Scientist: This site on a bacterial antibiotic biosynthesis monooxygenase mixes greasy leucines with charged lysines and glutamates. How does a minibinder cover the first kind without burying the second unpaired?

The target: MIYVIASIEVKEGAKEEFLKIFKANVPAVKAESGCIMYQPTVDFDSGMDAQKHIPDNVVTIIEGWACVECLKKHLASPHMLKYKEDVKNLVKGTTLNIVEPA

The starting binder: SMRRIVDAIRASSRADFRAFHYAARGYLNASRGERARAVRRVRRVLRIILRREGYSPDYVDDYTSERDLESIFLIIFV

A model of the two together, with the target as the first chain:
Amino acid sequence: MIYVIASIEVKEGAKEEFLKIFKANVPAVKAESGCIMYQPTVDFDSGMDAQKHIPDNVVTIIEGWACVECLKKHLASPHMLKYKEDVKNLVKGTTLNIVEPA
Amino acid sequence: SMRRIVDAIRASSRADFRAFHYAARGYLNASRGERARAVRRVRRVLRIILRREGYSPDYVDDYTSERDLESIFLIIFV
């Protein structure tokens, strides 16, 4: 089992359109074999002083996959092609971390 | 660096982006015996993209090991 934390920086003013397109693809992703979790998130202000905030133009995707091969098959899926084509001009960049249970 | 390849893919036309995705799917689904051919196909598409985006296509030869390609696929398609 692995977790992916994807930080997607969107262009100014593009967050709502990006989330709409992203969310439309989520049911297809959740139906993939080995998809445990696939959740777009935005910053939540808890009011706690220790909290480091996510920038307003960053959408954070919290993903869970049963294995690396499941993740690779996900990247190859036709619905991911369509999604990436539709958001291509909204995204400035992506960084990611992949972690496992300790 | 791999960043220039990523930037070129992001700047590419929709048609070139689709061609790259199909080549990436071919690599990710390739058996071990078909892997070298799949890599060559991805590299061919990347040379076209780099040329169209104003980069030297020779740049591909230095920055597209199989490990590099898998990193590019993750960054672009996750």
């Amino acid at each position: 089992m692995i977790y992916v934390i994807a930080s997607i920086e969107v262009k100014e003013g593009a967050k709502e359109e990006f989330l709409k397109i992203f969310k439309a693809n989520v049911p297809a992703v959740k139906a993939e074999s080995g998809c445990i979790m696939y959740q777009p998130t935005v910053d939540f202000d808890s009011g706690m002083d220790a909290q480091k905030h996510i920038p307003d133009n960053v959408v954070t995707i919290i993903e869970g996959w049963a294995c690396v091969e499941c993740l690779k098959k996900h990247l190859a899926s036709p619905h991911m092609l369509k999604y990436k084509e539709d958001v291509k001009n909204l995204v400035k960049g992506t960084t990611l971390n992949i972690v496992e249970p300790a | 660096s791999m960043r220039r390849i990523v930037d070129a893919i992001r700047a590419s036309s929709r048609a070139d982006f689709r061609a790259f995705h199909y080549a990436a799917r071919g690599y990710l689904n390739a058996s071990r015996g078909e892997r070298a051919r799949a890599v060559r196909r991805v590299r061919r598409v990347l040379r076209i993209i780099l040329r169209r985006e104003g980069y030297s296509p020779d740049y591909v030869d230095d920055y597209t090991s199989e490990r590099d390609l898998e990193s590019i696929f993750l960054i672009i398609f996750v």

Colleague: Every structure and outcome here comes from computation, and no binding has been measured. Initially, the binder's second helix lies along the target's helical stretch from K72 to K88. Its fourth helix reaches target L71, L75, L96 and I98, and the end of its first meets target K88.

Scientist: What comes of F to R at position 17, L to P at 28 and F to G at 77?

Colleague: Predicted affinity is far lower, so the starting design stays. Binder F17 lies against target K84, E85 and K88, L28 against target K72 and A76, and F77 against target L75. The variant has no reliable pose, but losing aromatic rings and putting proline in a helix could each hurt.

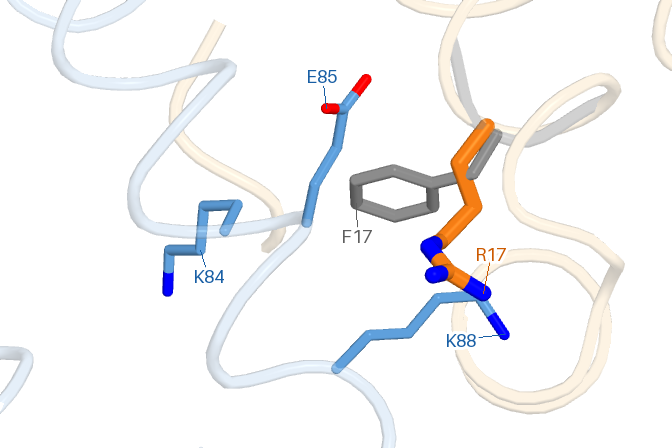
F to R at 17 on the earlier pose, near target K84, E85 and K88, with old side chains gray, new ones orange and target residues blue. Only one of the repeated predictions is pictured each time, with dashes for its possible hydrogen bonds; the description keeps to bonds found in a majority of the models.

Scientist: And M to R at position 2, R to A at 25 and L to V at 28?

Colleague: This is predicted to bind more tightly and becomes the best design so far. In helix two, A25 gives up arginine's hydrogen bond to the backbone of target A76 but touches both A76 and L81. V28 adds target K73 to K72 and A76. Position 2 has no lasting contact. Smaller side chains may let the helices sit closer, though no change is tested alone.

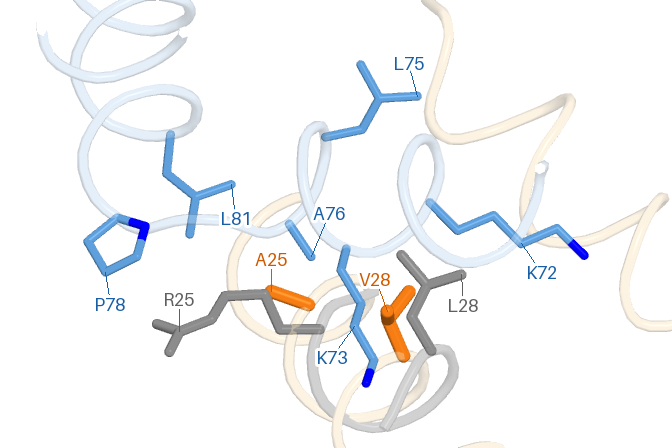
L to V at 28 and R to A at 25, near target K72, K73, A76 and L81.

Scientist: What about just L to I at position 74?

Colleague: Predicted affinity rises, and isoleucine is kept. In the best design so far, L74 in helix four has lost its steady contacts, whereas I74 rests on target L75. Binder H21 also regains a hydrogen bond to that leucine's backbone. Branching nearer the main chain seems to fit this greasy patch better.

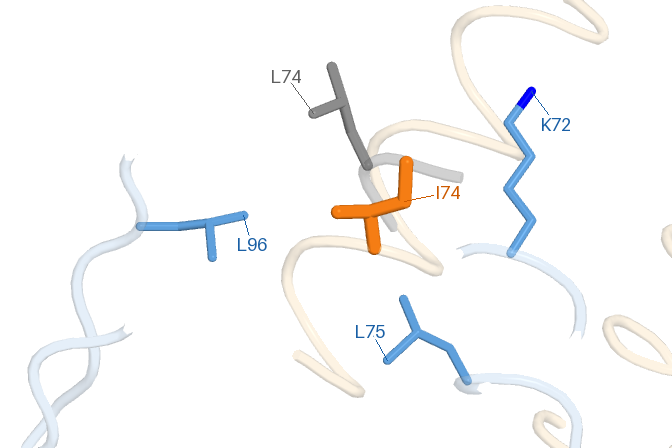
L to I at 74, with the old binder overlaid on the new pose, near target K72, L75 and L96.

Scientist: Next, R to M at position 10 and R to A at 37?

Colleague: The pair is predicted to bind more tightly, and both carry forward. R10, in helix one, only grazes target K88, while M10 lies against it and makes a backbone hydrogen bond. A neutral chain plausibly suits a lysine neighbour better than another positive charge. Position 37, in helix three, stays off the target.

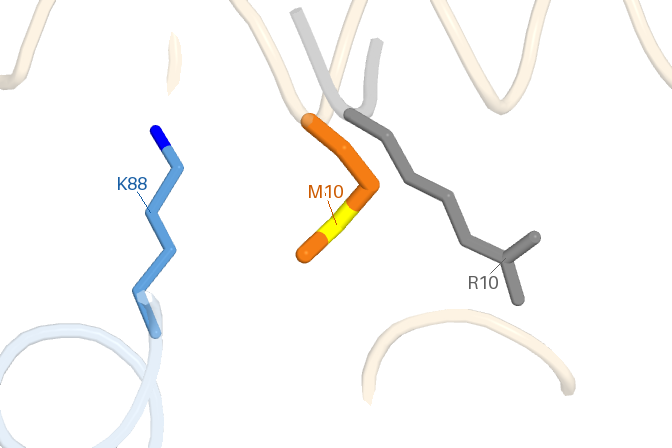
R to M at 10, beside target K88.

Scientist: How about R to I at position 14 with F to P at 17?

Colleague: Predicted affinity drops sharply, and both are discarded. Binder R14 forms a salt bridge with target E85, and F17 covers target L81, K84 and E85. No trustworthy pose emerges, but isoleucine cannot pair with a charge, and proline probably disturbs helix two.

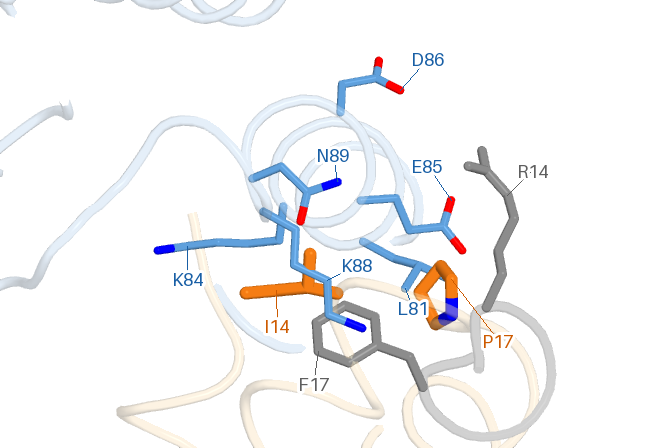
F to P at 17 and R to I at 14 on the earlier pose, near target L81, K84, E85 and K88.

Scientist: Suppose R goes to Y at position 18 and H to Y at 21?

Colleague: That is predicted to bind far more weakly, so neither stays. In helix two, R18 pairs with target E85 and leans on L81, while H21 bonds to the backbone of target L75 and touches A76 and L81. The tyrosines cannot be placed with confidence. They may cost both the charge pairing and a snug hydrogen bond.

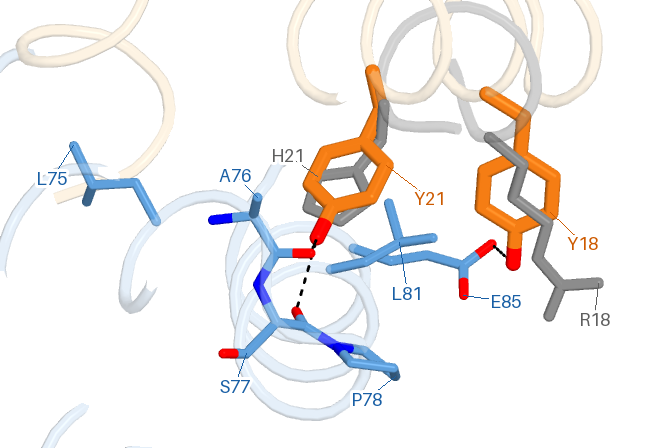
H to Y at 21 and R to Y at 18, near target L75, A76, L81 and E85.

Scientist: What of F to T at position 17 and F to P at 77?

Colleague: Predicted affinity is much lower, and the phenylalanines remain. Both rings meet target L81 and K84, with F77 also reaching target L75. With no dependable pose, I can only infer that the smaller replacements leave this greasy surface uncovered.

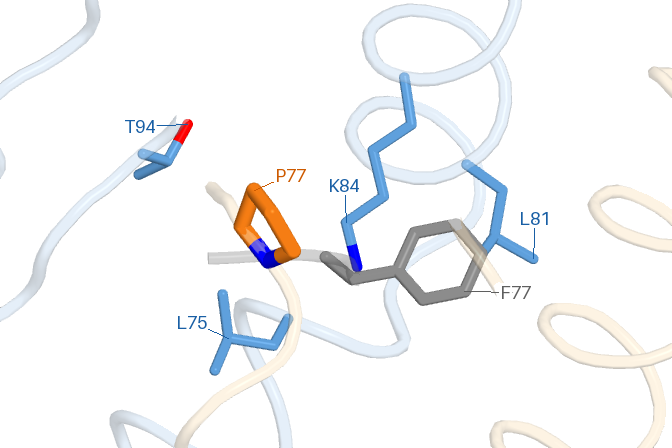
F to P at 77, near target L75, L81 and K84.

Scientist: And M back to R at position 10, with F to N at 73?

Colleague: It is predicted to bind more weakly and is set aside. R10 keeps the backbone bond to target K88 but lies against target G93 instead. In helix four, F73 covers target L75 and A76, which polar N73 fails to hold. The pose shifts, and binder F17 and R18 leave target L81. Either change could be responsible.

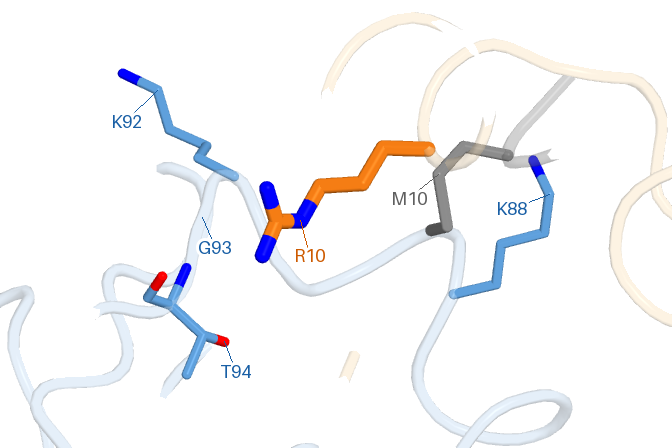
M to R at 10, near target K88 and G93.

Scientist: What happens with R to Y at position 14 and V to I at 28?

Colleague: Predicted affinity is about the same, so the best design so far stands. Y14 trades the salt bridge with target E85 for contact with target K88 and a hydrogen bond to N89. I28 keeps valine's partners. That particular salt bridge therefore looks replaceable.

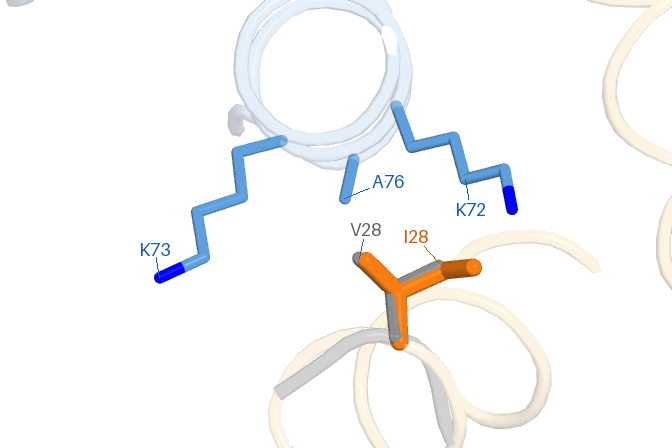
V to I at 28, near target K72, K73 and A76.

Scientist: Then I to L at position 75 and I to V at 76?

Colleague: Higher predicted affinity makes this the best design so far. In helix four, the binder's L75 reaches target L96, where isoleucine had no steady partner. V76 makes a backbone hydrogen bond to target K84, which I76 hardly met. Binder I74 also gains L96 as V78 loses it, so the reshaped helix may sit better against the target's strand.

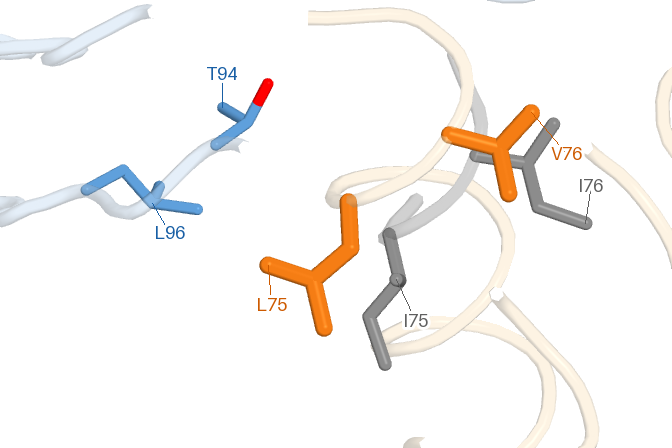
I to V at 76 and I to L at 75, near target T94 and L96.

Scientist: What about R to H at position 52 and I to L at 74?

Colleague: The variant is predicted to bind much more weakly and is dropped. Position 52, in helix three, has no steady contact either way. L74 keeps target L75, but it and its binder neighbour at 75 both lose target L96, which V78 picks up. Given the earlier single change at 74, I suspect the leucine, without excluding the histidine.

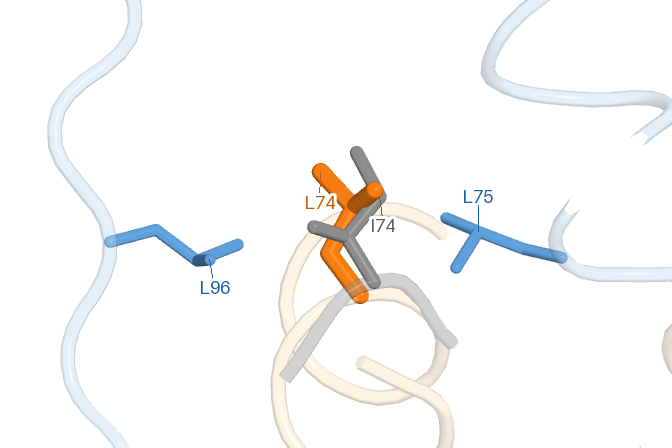
I to L at 74, near target L75 and L96.

Scientist: And R to K at position 14, F to M at 17 and V to I at 28?

Colleague: Predicted affinity falls, and none is kept. K14 touches target E85 and K88 without a salt bridge. M17 merely brushes target L81, K84 and K88, which the ring covers, and I28 holds only target K72. Since an earlier round tolerates I28 and losing that bridge, the missing ring is the likeliest cause.

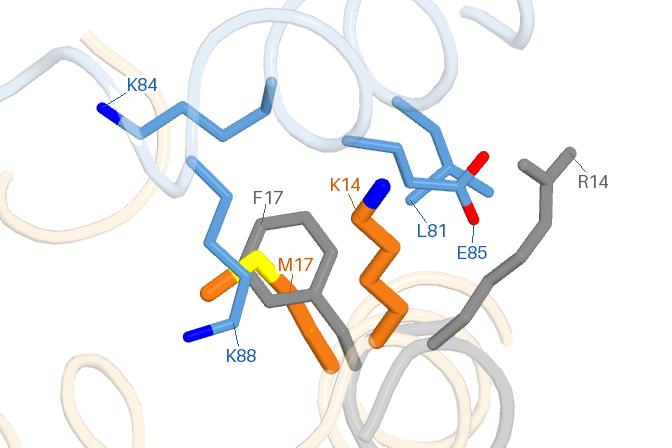
F to M at 17 and R to K at 14, near target L81, K84, E85 and K88.

Scientist: How do M to W at position 10, F to Y at 17 and A to I at 25 fare?

Colleague: They give far lower predicted affinity and are left behind. Binder M10 and F17 both lie against target K88, and A25 faces target A76. Every replacement is larger, so crowding is plausible, but no credible pose shows where.

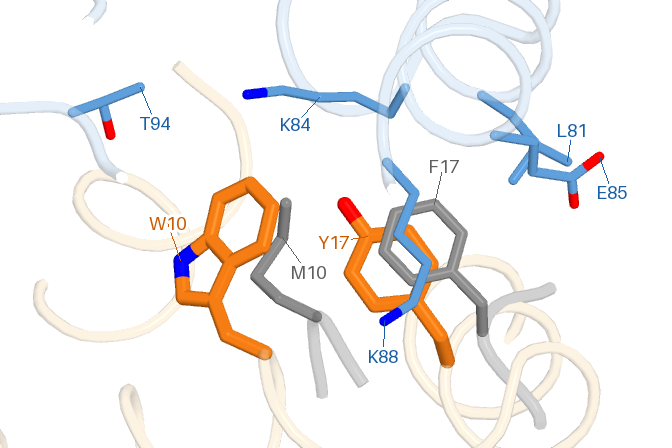
F to Y at 17 and M to W at 10, near target L81, K84, E85 and K88.

Scientist: What does V to A at position 28 do alone?

Colleague: The design is predicted to bind far more weakly, so valine stays. V28 spans target K72, K73 and A76, whereas alanine scarcely reaches A76. Binder M10, F17 and H21 each lose an interaction too. Valine's methyl groups, lying against the lysines' greasy stems, seem to steady the whole helix.

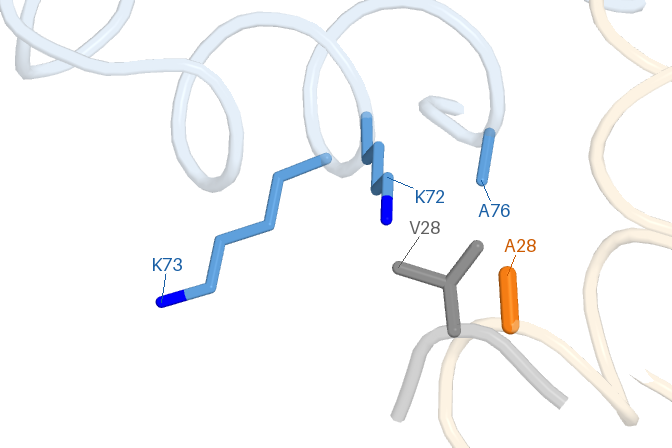
V to A at 28, near target K72, K73 and A76.

Scientist: And Y to N at position 59 with D to E at 68?

Colleague: Predicted affinity goes up, and both are adopted. Neither position, one in a loop and one in helix four, holds the target before or after, so contacts do not explain it. Glutamate's greater liking for helices might help.

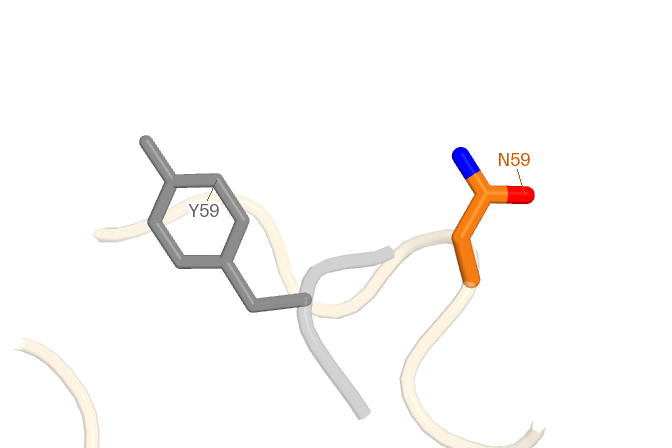
Y to N at 59, with the old binder overlaid on the new pose and no target residue close enough to draw.

Scientist: What about R to W at position 18 and A to V at 25?

Colleague: Much weaker binding is predicted, and both are rejected. Tryptophan cannot replace R18's salt bridge to target E85, and valine, opposite target A76, suits a helix less than alanine does. Without a convincing pose, both explanations remain guesses.

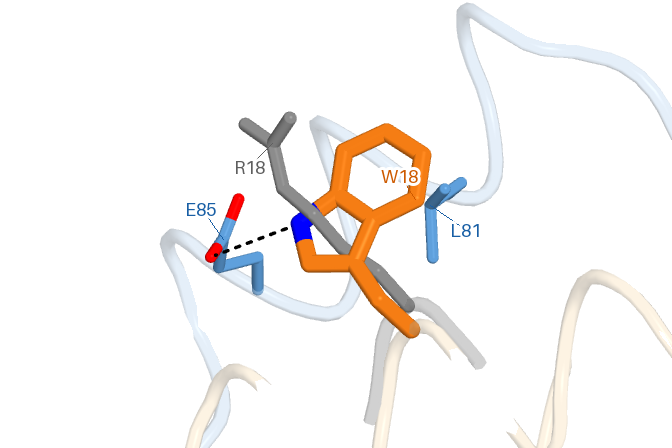
R to W at 18, near target L81 and E85.

Scientist: And R to Q at position 3 with A to M at 24?

Colleague: This is predicted to bind more tightly, and both are kept. Neither position, in helices one and two, makes steady contact before or after. Binder V78 newly touches target A6, so any benefit is probably indirect.

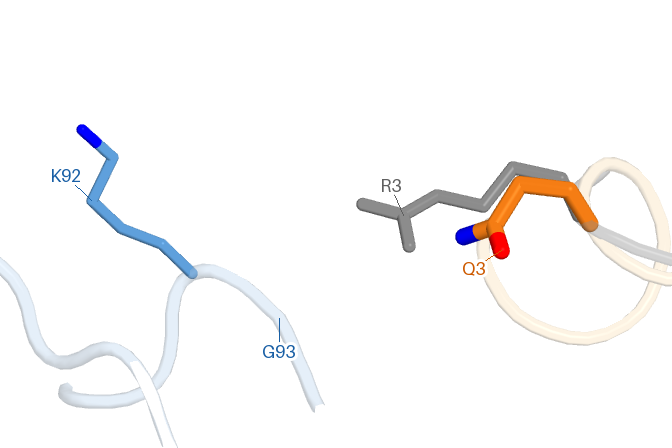
R to Q at 3, with target K92 and G93.

Scientist: Which design is best overall?

Colleague: That last one, with a confidently modelled interface and far higher predicted affinity than the start: SRQRIVDAIMASSRADFRAFHYAMAGYVNASRGERAAAVRRVRRVLRIILRREGYSPDNVDDYTSERELESIFILVFV

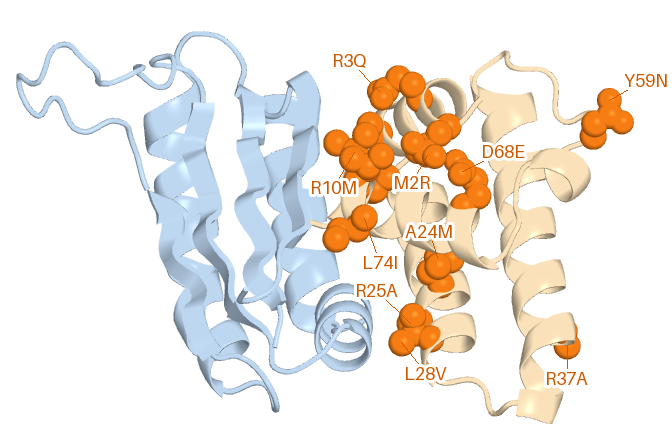
The final complex, with the target pale blue, the binder pale orange and side chains that differ from the start as orange spheres.

Scientist: So what does this target want from a binder?

Colleague: The predictions favor greasy contact along its helices and strand, edged with charge pairs. The clearest preferences, from single changes, are valine over alanine at binder position 28, against target K72, K73 and A76, and isoleucine over leucine at 74, against target L75 and L96.

Grouped changes suggest keeping phenylalanine at 17, 73 and 77 over the target surface from L75 to K88, neutral methionine at 10 beside target K88, and alanine at 25 facing target A76. They also favor leucine at 75 on target L96, valine at 76 bonding to target K84, and histidine at 21 bonding to the backbone of target L75. Binder R18 and R14 pair with target E85, though 14 appears to accept tyrosine, and binder E70 pairs with target K72.

The predictions argue against proline in the contacting helices, giving up the phenylalanines, aromatics at 18 and branched side chains at 25, although each of those appears only alongside other changes.